User: Which surface of the target does this binder cover? The target is a DUF6894 domain-containing protein from an unclassified Mesorhizobium, and the design is an 86-residue minibinder.

Target: MPRYFFDTIEDSQIVRDDLGIDMSQLEMRAEAKRVLPSIAVEHPLALDRNEFVVRVRDENGCYVYEVSLILVARLLMA

Starting design: EEELKRLAEAFIEEAKEKYEGKDPEVLEELIEAAESIKIQKEEGEDDIYIPLRVKRYELEPYFSDADPAYILPFLLAITEEYVKAQ

Predicted structure:
């Protein structure tokens, strides 16, 4: 079963996954998408642009999948 | 679109379940946000843009893959954060 490493990128701050998880390619894509919202919840959201990316590496260190989420928030003042 | 209806309904149901008998003001704001949801897809891409309004904030989340499974948890989480923001 392939092993995938889920690196997370938060506004240009990169956190590498040193453990990895064994899963199929289909499961890997679902896991990457599941991780994105949890990252955003744990961070204080700015009013500007917030960018969250999960970038997946395989056992050879090659990036094989990437999913991103961008939040733009504006304060509307009367 | 059928997915827009399901998303809004699921959002409202989740919010009602979480705030059952509690902070009715927060629940009302969450419902209003859910009702403001619009979905925009560009050029037949898998990307999806879901603008919504939360109180004084206008939120424009963009998803690189339009998978409902991760969209709903994120929308609920960010909406709650901005409803509770001071």
């Amino acid at each position: 079963m392939p092993r995938y490493f889920f690196d997370t990128i938060e506004d240009s701050q990169i956190v590498r996954d040193d453990l990895g998880i064994d899963m199929s390619q289909l499961e890997m894509r679902a896991e990457a998408k599941r991780v994105l919202p949890s990252i955003a919840v744990e961070h204080p959201l700015a009013l500007d642009r917030n960018e969250f990316v999960v970038r997946v590496r395989d056992e050879n260190g090659c990036y094989v999948y990437e999913v991103s989420l961008i939040l733009v928030a504006r304060l509307l003042m009367a | 679109e059928e997915e827009l209806k399901r998303l809004a309904e699921a959002f409202i149901e989740e919010a009602k379940e979480k705030y059952e008998g509690k902070d009715p003001e927060v629940l009302e704001e969450l419902i209003e946000a859910a009702e403001s949801i619009k979905i925009q897809k560009e050029e037949g891409e898998d990307d999806i843009y879901i603008p919504l309004r939360v109180k004084r904030y206008e939120l424009e989340p963009y998803f690189s893959d339009a998978d409902p499974a991760y969209i709903l948890p994120f929308l609920l989480a960010i909406t709650e954060e901005y409803v509770k923001a001071q």

Model: It covers a strand near the target's C-terminus, a neighbouring helix and the loop after that helix. The binder's second strand and its flanking loops pair with the target backbone from S68 to L76, while its third helix lies across target P37, A40, V41 and L45. All structures and binding effects described here are predicted, not measured. Each design is compared with the reference, meaning the best design so far.

User: What does Y57→Q do in the binder?

Model: The design ranks far lower, so the start remains the reference. Y57, in the second strand, rests against target L75, whereas the glutamine design has no reliable placement on the target. A smaller, polar side chain probably cannot cover that leucine as an aromatic ring does.

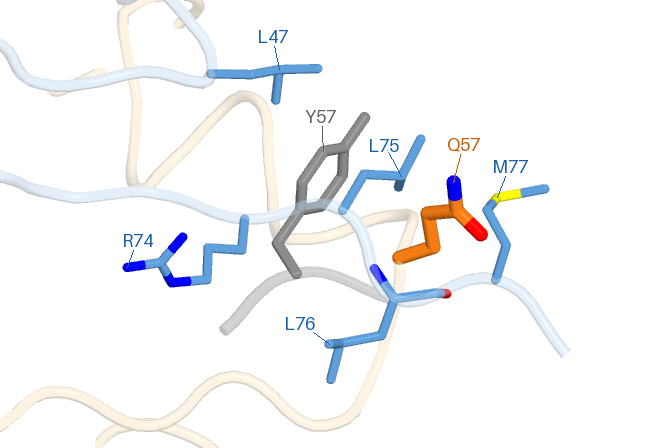
Y57→Q is overlaid on the reference pose near target L47 and L75, with the old side chain gray, the new one orange and target residues blue. Only one of the repeated predictions is pictured each time, with dashes for its possible hydrogen bonds; a bond that most other predictions lack is treated as absent in the text.

User: What about R56→F together with Y57→Q?

Model: Predicted affinity decreases sharply, and neither is kept. In the reference, binder loop residue R56 touches target L75 and forms a backbone hydrogen bond with L76. The new binding mode is uncertain, so a ring at position 56 does not appear to make up for the one removed next door.

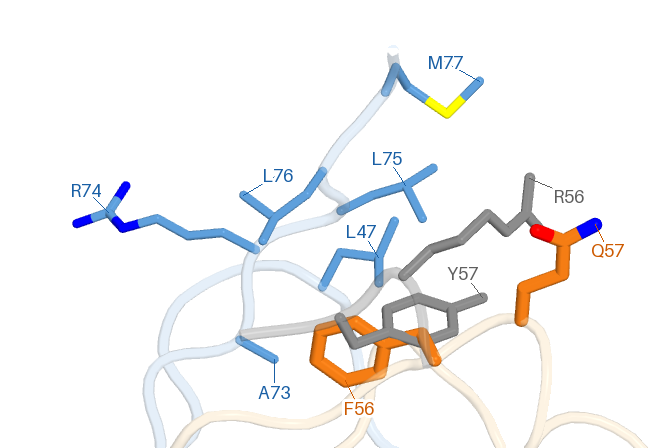
R56→F and Y57→Q are overlaid on the reference pose near target L47, L75 and L76.

User: How does D67→Q fare?

Model: It is predicted to be neutral and is not carried forward. This loop aspartate only grazes target K33, and glutamine finds no lasting partner, as might be expected at the rim of an interface. Elsewhere, binder F74 gains contact with target V41, and binder Y82 loses its hydrogen bond to the backbone of target A46.

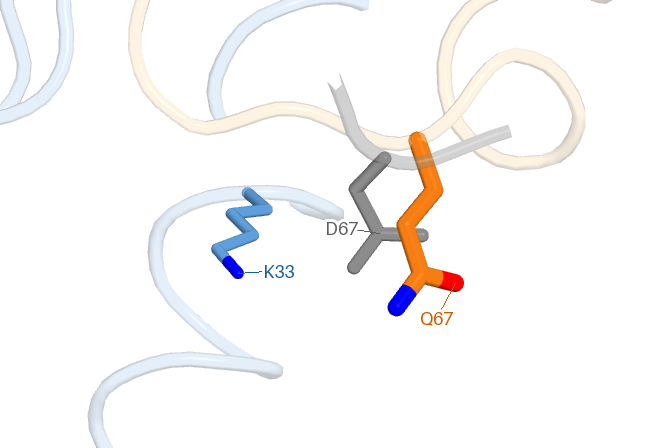
D67→Q is shown with target K33.

User: And L52→F combined with E58→R?

Model: This design ranks higher and becomes the reference. Position 52, in the first strand, has no persistent target contact with either side chain. Position 58, in the second, keeps its backbone hydrogen bond to target R74 and its packing against L76, although arginine brings a like charge close to R74.

Binder S64 gains a hydrogen bond to target S68, and binder F74 reaches target V41, while binder Y70 and Y82 let go of target K33 and A46, respectively. These shifts do not clearly explain the gain, and neither replacement can be credited alone.

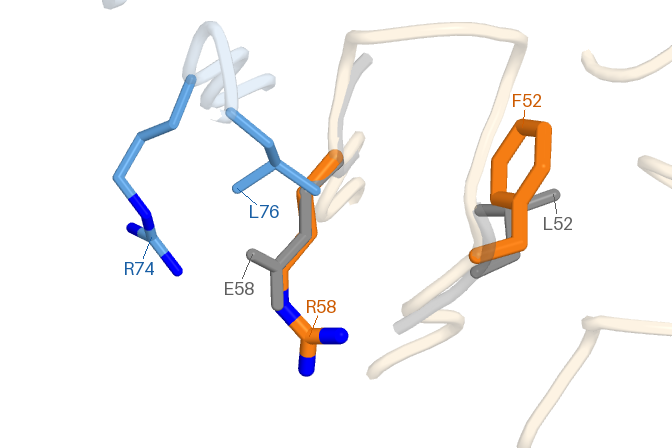
L52→F and E58→R are shown with target R74 and L76.

User: What happens with E81→K?

Model: The design ranks about the same, so E81 stays. On the third helix, both side chains lie against target L45, and lysine adds hydrogen bonds to the backbone of target V41 and H43. Meanwhile, L45 trades contact with binder I78 for contact with binder Y82. The added bonds bring no clear net benefit in this setting.

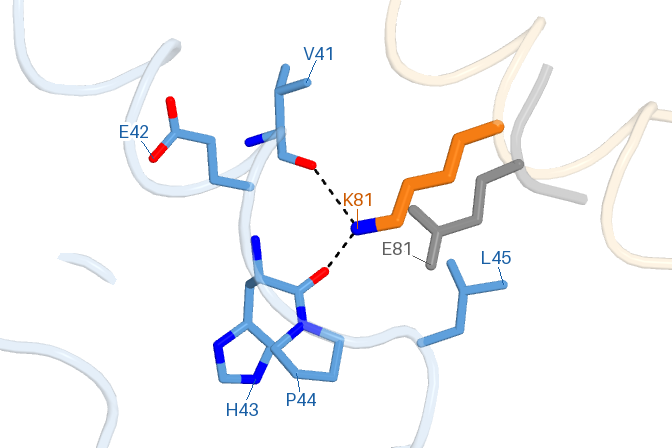
E81→K is shown with target V41, H43 and L45.

User: How does S64→M compare?

Model: It is a poorer predicted binder, and serine is retained. Just past the second strand, S64 hydrogen-bonds to target S68 through both backbone and side chain. Methionine preserves the backbone pairing and the packing but has no hydroxyl for the other bonds, which likely accounts for the decline.

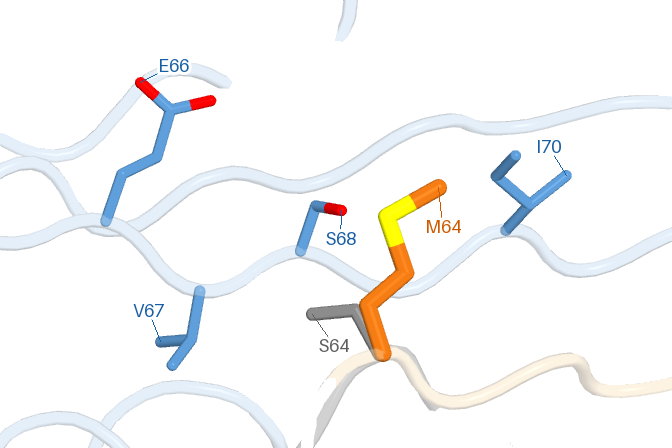
S64→M is shown with target E66, V67, S68 and I70.

User: What is the effect of E60→R?

Model: Predicted affinity decreases, leaving the reference unchanged. There, E60 on the second strand pairs with the backbone of target V72 and forms a salt bridge with target R74. Arginine keeps only the backbone bond. With binder R58 also close to R74, a negative charge probably suits this spot better than another positive one.

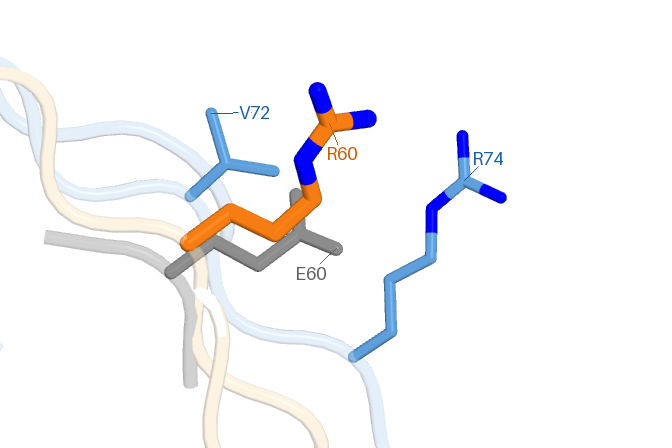
E60→R is shown with target V72 and R74.

User: And F74→W?

Model: Its rank is essentially unchanged, so phenylalanine stays. From the third helix, F74 sits in a hydrophobic patch formed by target P37, A40, V41 and L69. Tryptophan keeps those contacts and extends to target L71, while binder Y62 slips off target I70. The patch seems to accept a larger ring without rewarding it.

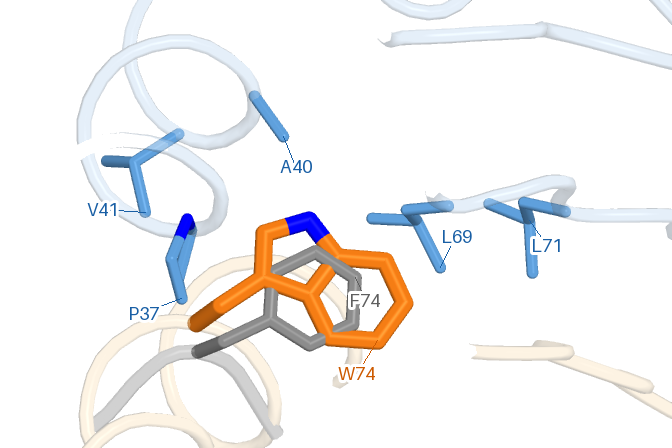
F74→W is shown with target P37, A40, V41, L69 and L71.

User: What do R58→L and Y82→V do together?

Model: The pair is predicted to be strongly deleterious and is dropped. In the reference, binder R58 pairs with target R74 and leans on L76, while Y82 on the third helix touches target A73. The new design cannot be placed with confidence. Shorter side chains may leave this end of the target strand poorly covered, but their separate effects are unknown.

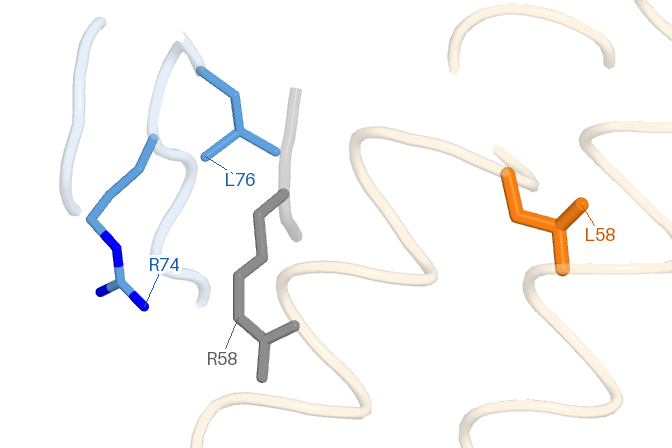
R58→L is overlaid on the reference pose beside target R74 and L76.

User: How about I39→K?

Model: It gives a better predicted binder, which becomes the reference. Position 39 is on the binder's second helix, and neither residue makes sustained contact with the target. Binder Y70 regains target K33, while binder Y62 and E81 lose their packing on target I70 and L45, respectively. The contacts do not explain the improvement, which may be indirect.

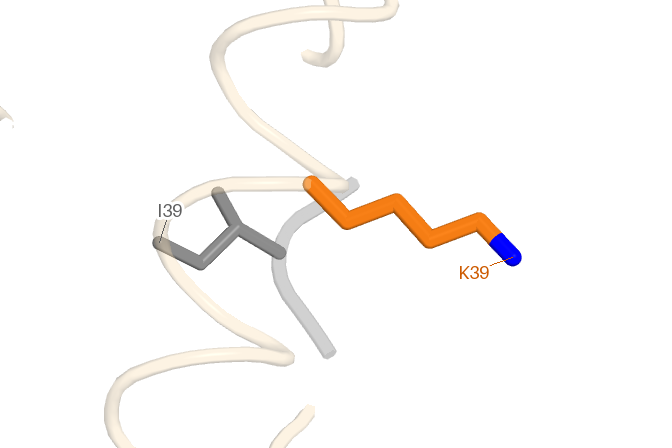
I39→K is shown with the earlier binder overlaid on the new pose and no target residue near enough to draw.

User: What does Y70→R do?

Model: The design ranks lower, so tyrosine remains. Binder Y70, on the third helix, lies against target K33 and R34, whereas arginine touches only R34. A ring can cover the hydrocarbon stems of these basic residues without adding positive charge, which plausibly makes it the better fit.

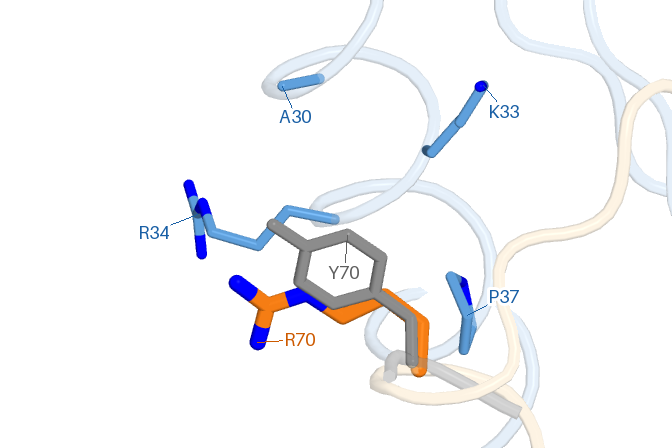
Y70→R is shown with target A30, K33, R34 and P37.

User: And Y62→F?

Model: Predicted affinity holds about level, and the replacement is not adopted. Both residues make the second strand's backbone hydrogen bond to target I70, and phenylalanine also packs against that residue. The tyrosine hydroxyl appears to contribute little.

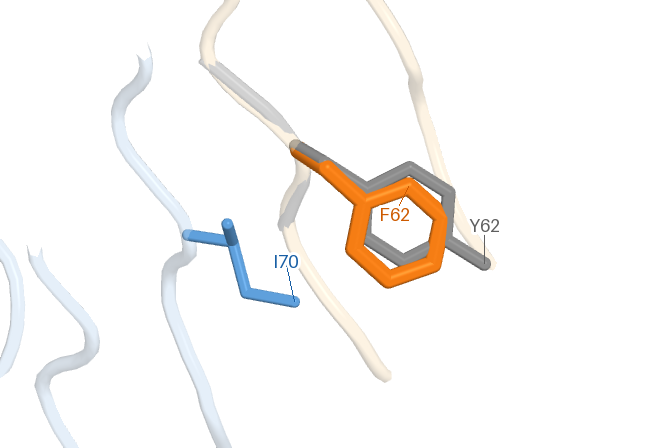
Y62→F is shown with target I70.

User: What does E81→K do in the current reference?

Model: Here predicted affinity increases, and this design becomes the reference. Binder E81 now touches target P44 rather than L45. Lysine restores the L45 contact and hydrogen-bonds to the backbone of target V41 and H43, where carbonyl oxygens at a helix end suit an amino group. Binder Y82 also recovers its bond to target A46, and binder R56 packs against target L75, though binder F74 loses target A40.

The same replacement is neutral without I39→K. One possible reason is that glutamate already reaches L45 in that background, leaving lysine less to add.

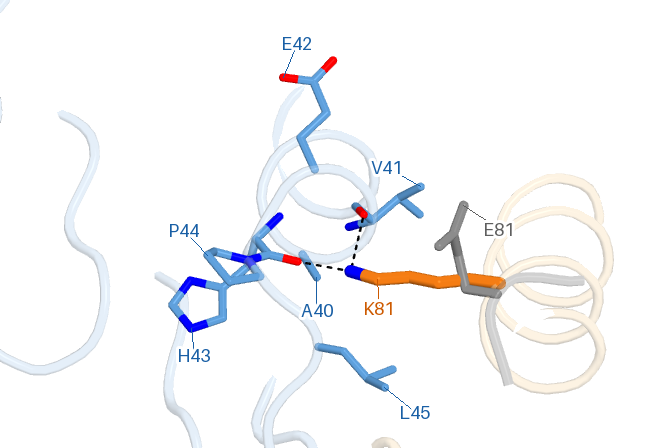
E81→K is shown with target V41, H43, P44 and L45.

User: What about D65→K with Y70→L?

Model: This is a much poorer predicted binder, and the reference stands. Binder loop residue D65 forms a salt bridge with target K33 and a hydrogen bond with target Y65, while binder Y70 covers target K33 and R34. No dependable pose emerges once both are replaced. Reversing the charge beside K33 and removing the ring could each hurt, but this design cannot separate them.

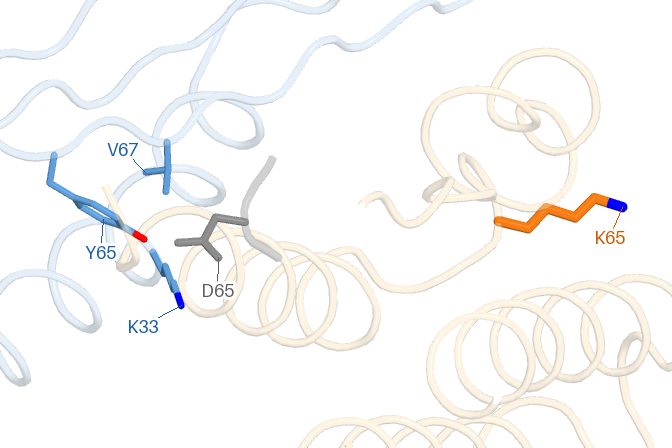
D65→K is overlaid on the reference pose near target K33, Y65 and V67.

User: How does K81→A fare?

Model: It is predicted to be deleterious, so lysine stays. Alanine gives up the hydrogen bonds to target V41 and H43 and the packing on L45, presumably because it is too short to reach. Binder F63 also loses contact with target P37, and binder Y82 its bond to target A46.

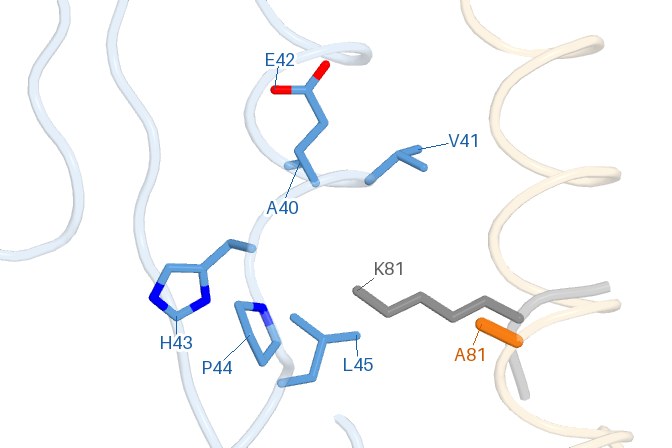
K81→A is shown with target V41, H43 and L45.

User: And F74→M?

Model: It ranks far lower and is not kept. Binder F74 touches target P37 and V41 on the helix and L69 on the strand, but methionine holds only the helix contacts. Binder F63 and A85 also lose target P37 and L45, respectively. Since tryptophan is tolerated in an earlier reference, a broad aromatic ring seems important for spanning helix and strand.

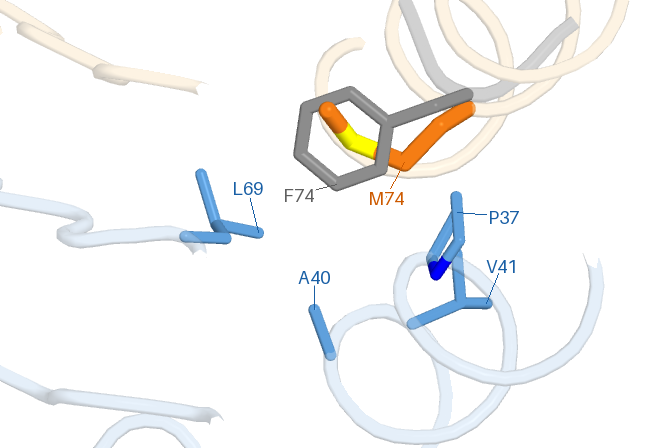
F74→M is shown with target P37, A40, V41 and L69.

User: Which design is best overall?

Model: The one carrying I39→K, L52→F, E58→R and E81→K. It ranks far higher than the start, and its interface is predicted with confidence.

Its sequence: EEELKRLAEAFIEEAKEKYEGKDPEVLEELIEAAESIKKQKEEGEDDIYIPFRVKRYRLEPYFSDADPAYILPFLLAITEKYVKAQ

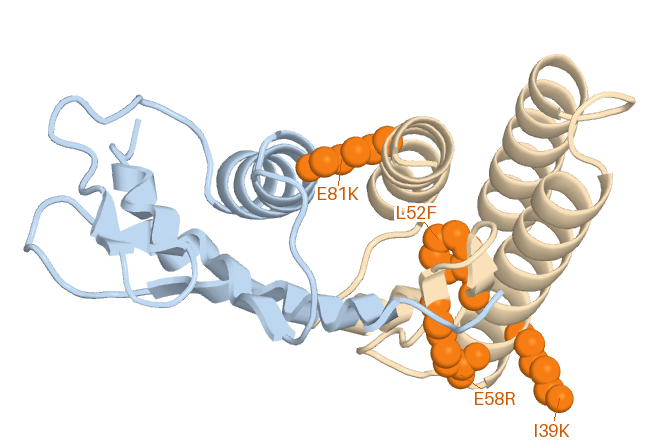
The final complex is shown with the target pale blue, the binder pale orange and side chains that differ from the start as orange spheres.

User: What does this target want from a binder?

Model: The predictions favor a strand paired along target S68 to L76, backed by a helix covering the adjacent hydrophobic patch. Along the binder's strand and following loop, they favor tyrosine at 57 against target L75, an acid at 60 facing target R74, and a small hydroxyl side chain at 64 beside target S68. Either tyrosine or phenylalanine serves at 62.

On the binder's helix, they favor an aromatic at 70 over target K33 and R34, another at 74 bridging target P37, V41 and L69, and lysine at 81 reaching the backbone of target V41 and H43, at least alongside binder K39. That lysine at 39 is favored without touching the target. Support for binder F52 with R58, and for keeping D65 and Y82, comes only from paired replacements.

The changes to avoid, by these predictions, are glutamine at binder position 57, arginine at 60 or 70 beside the target's basic residues, methionine at 64 or 74, and trimming 81 to alanine.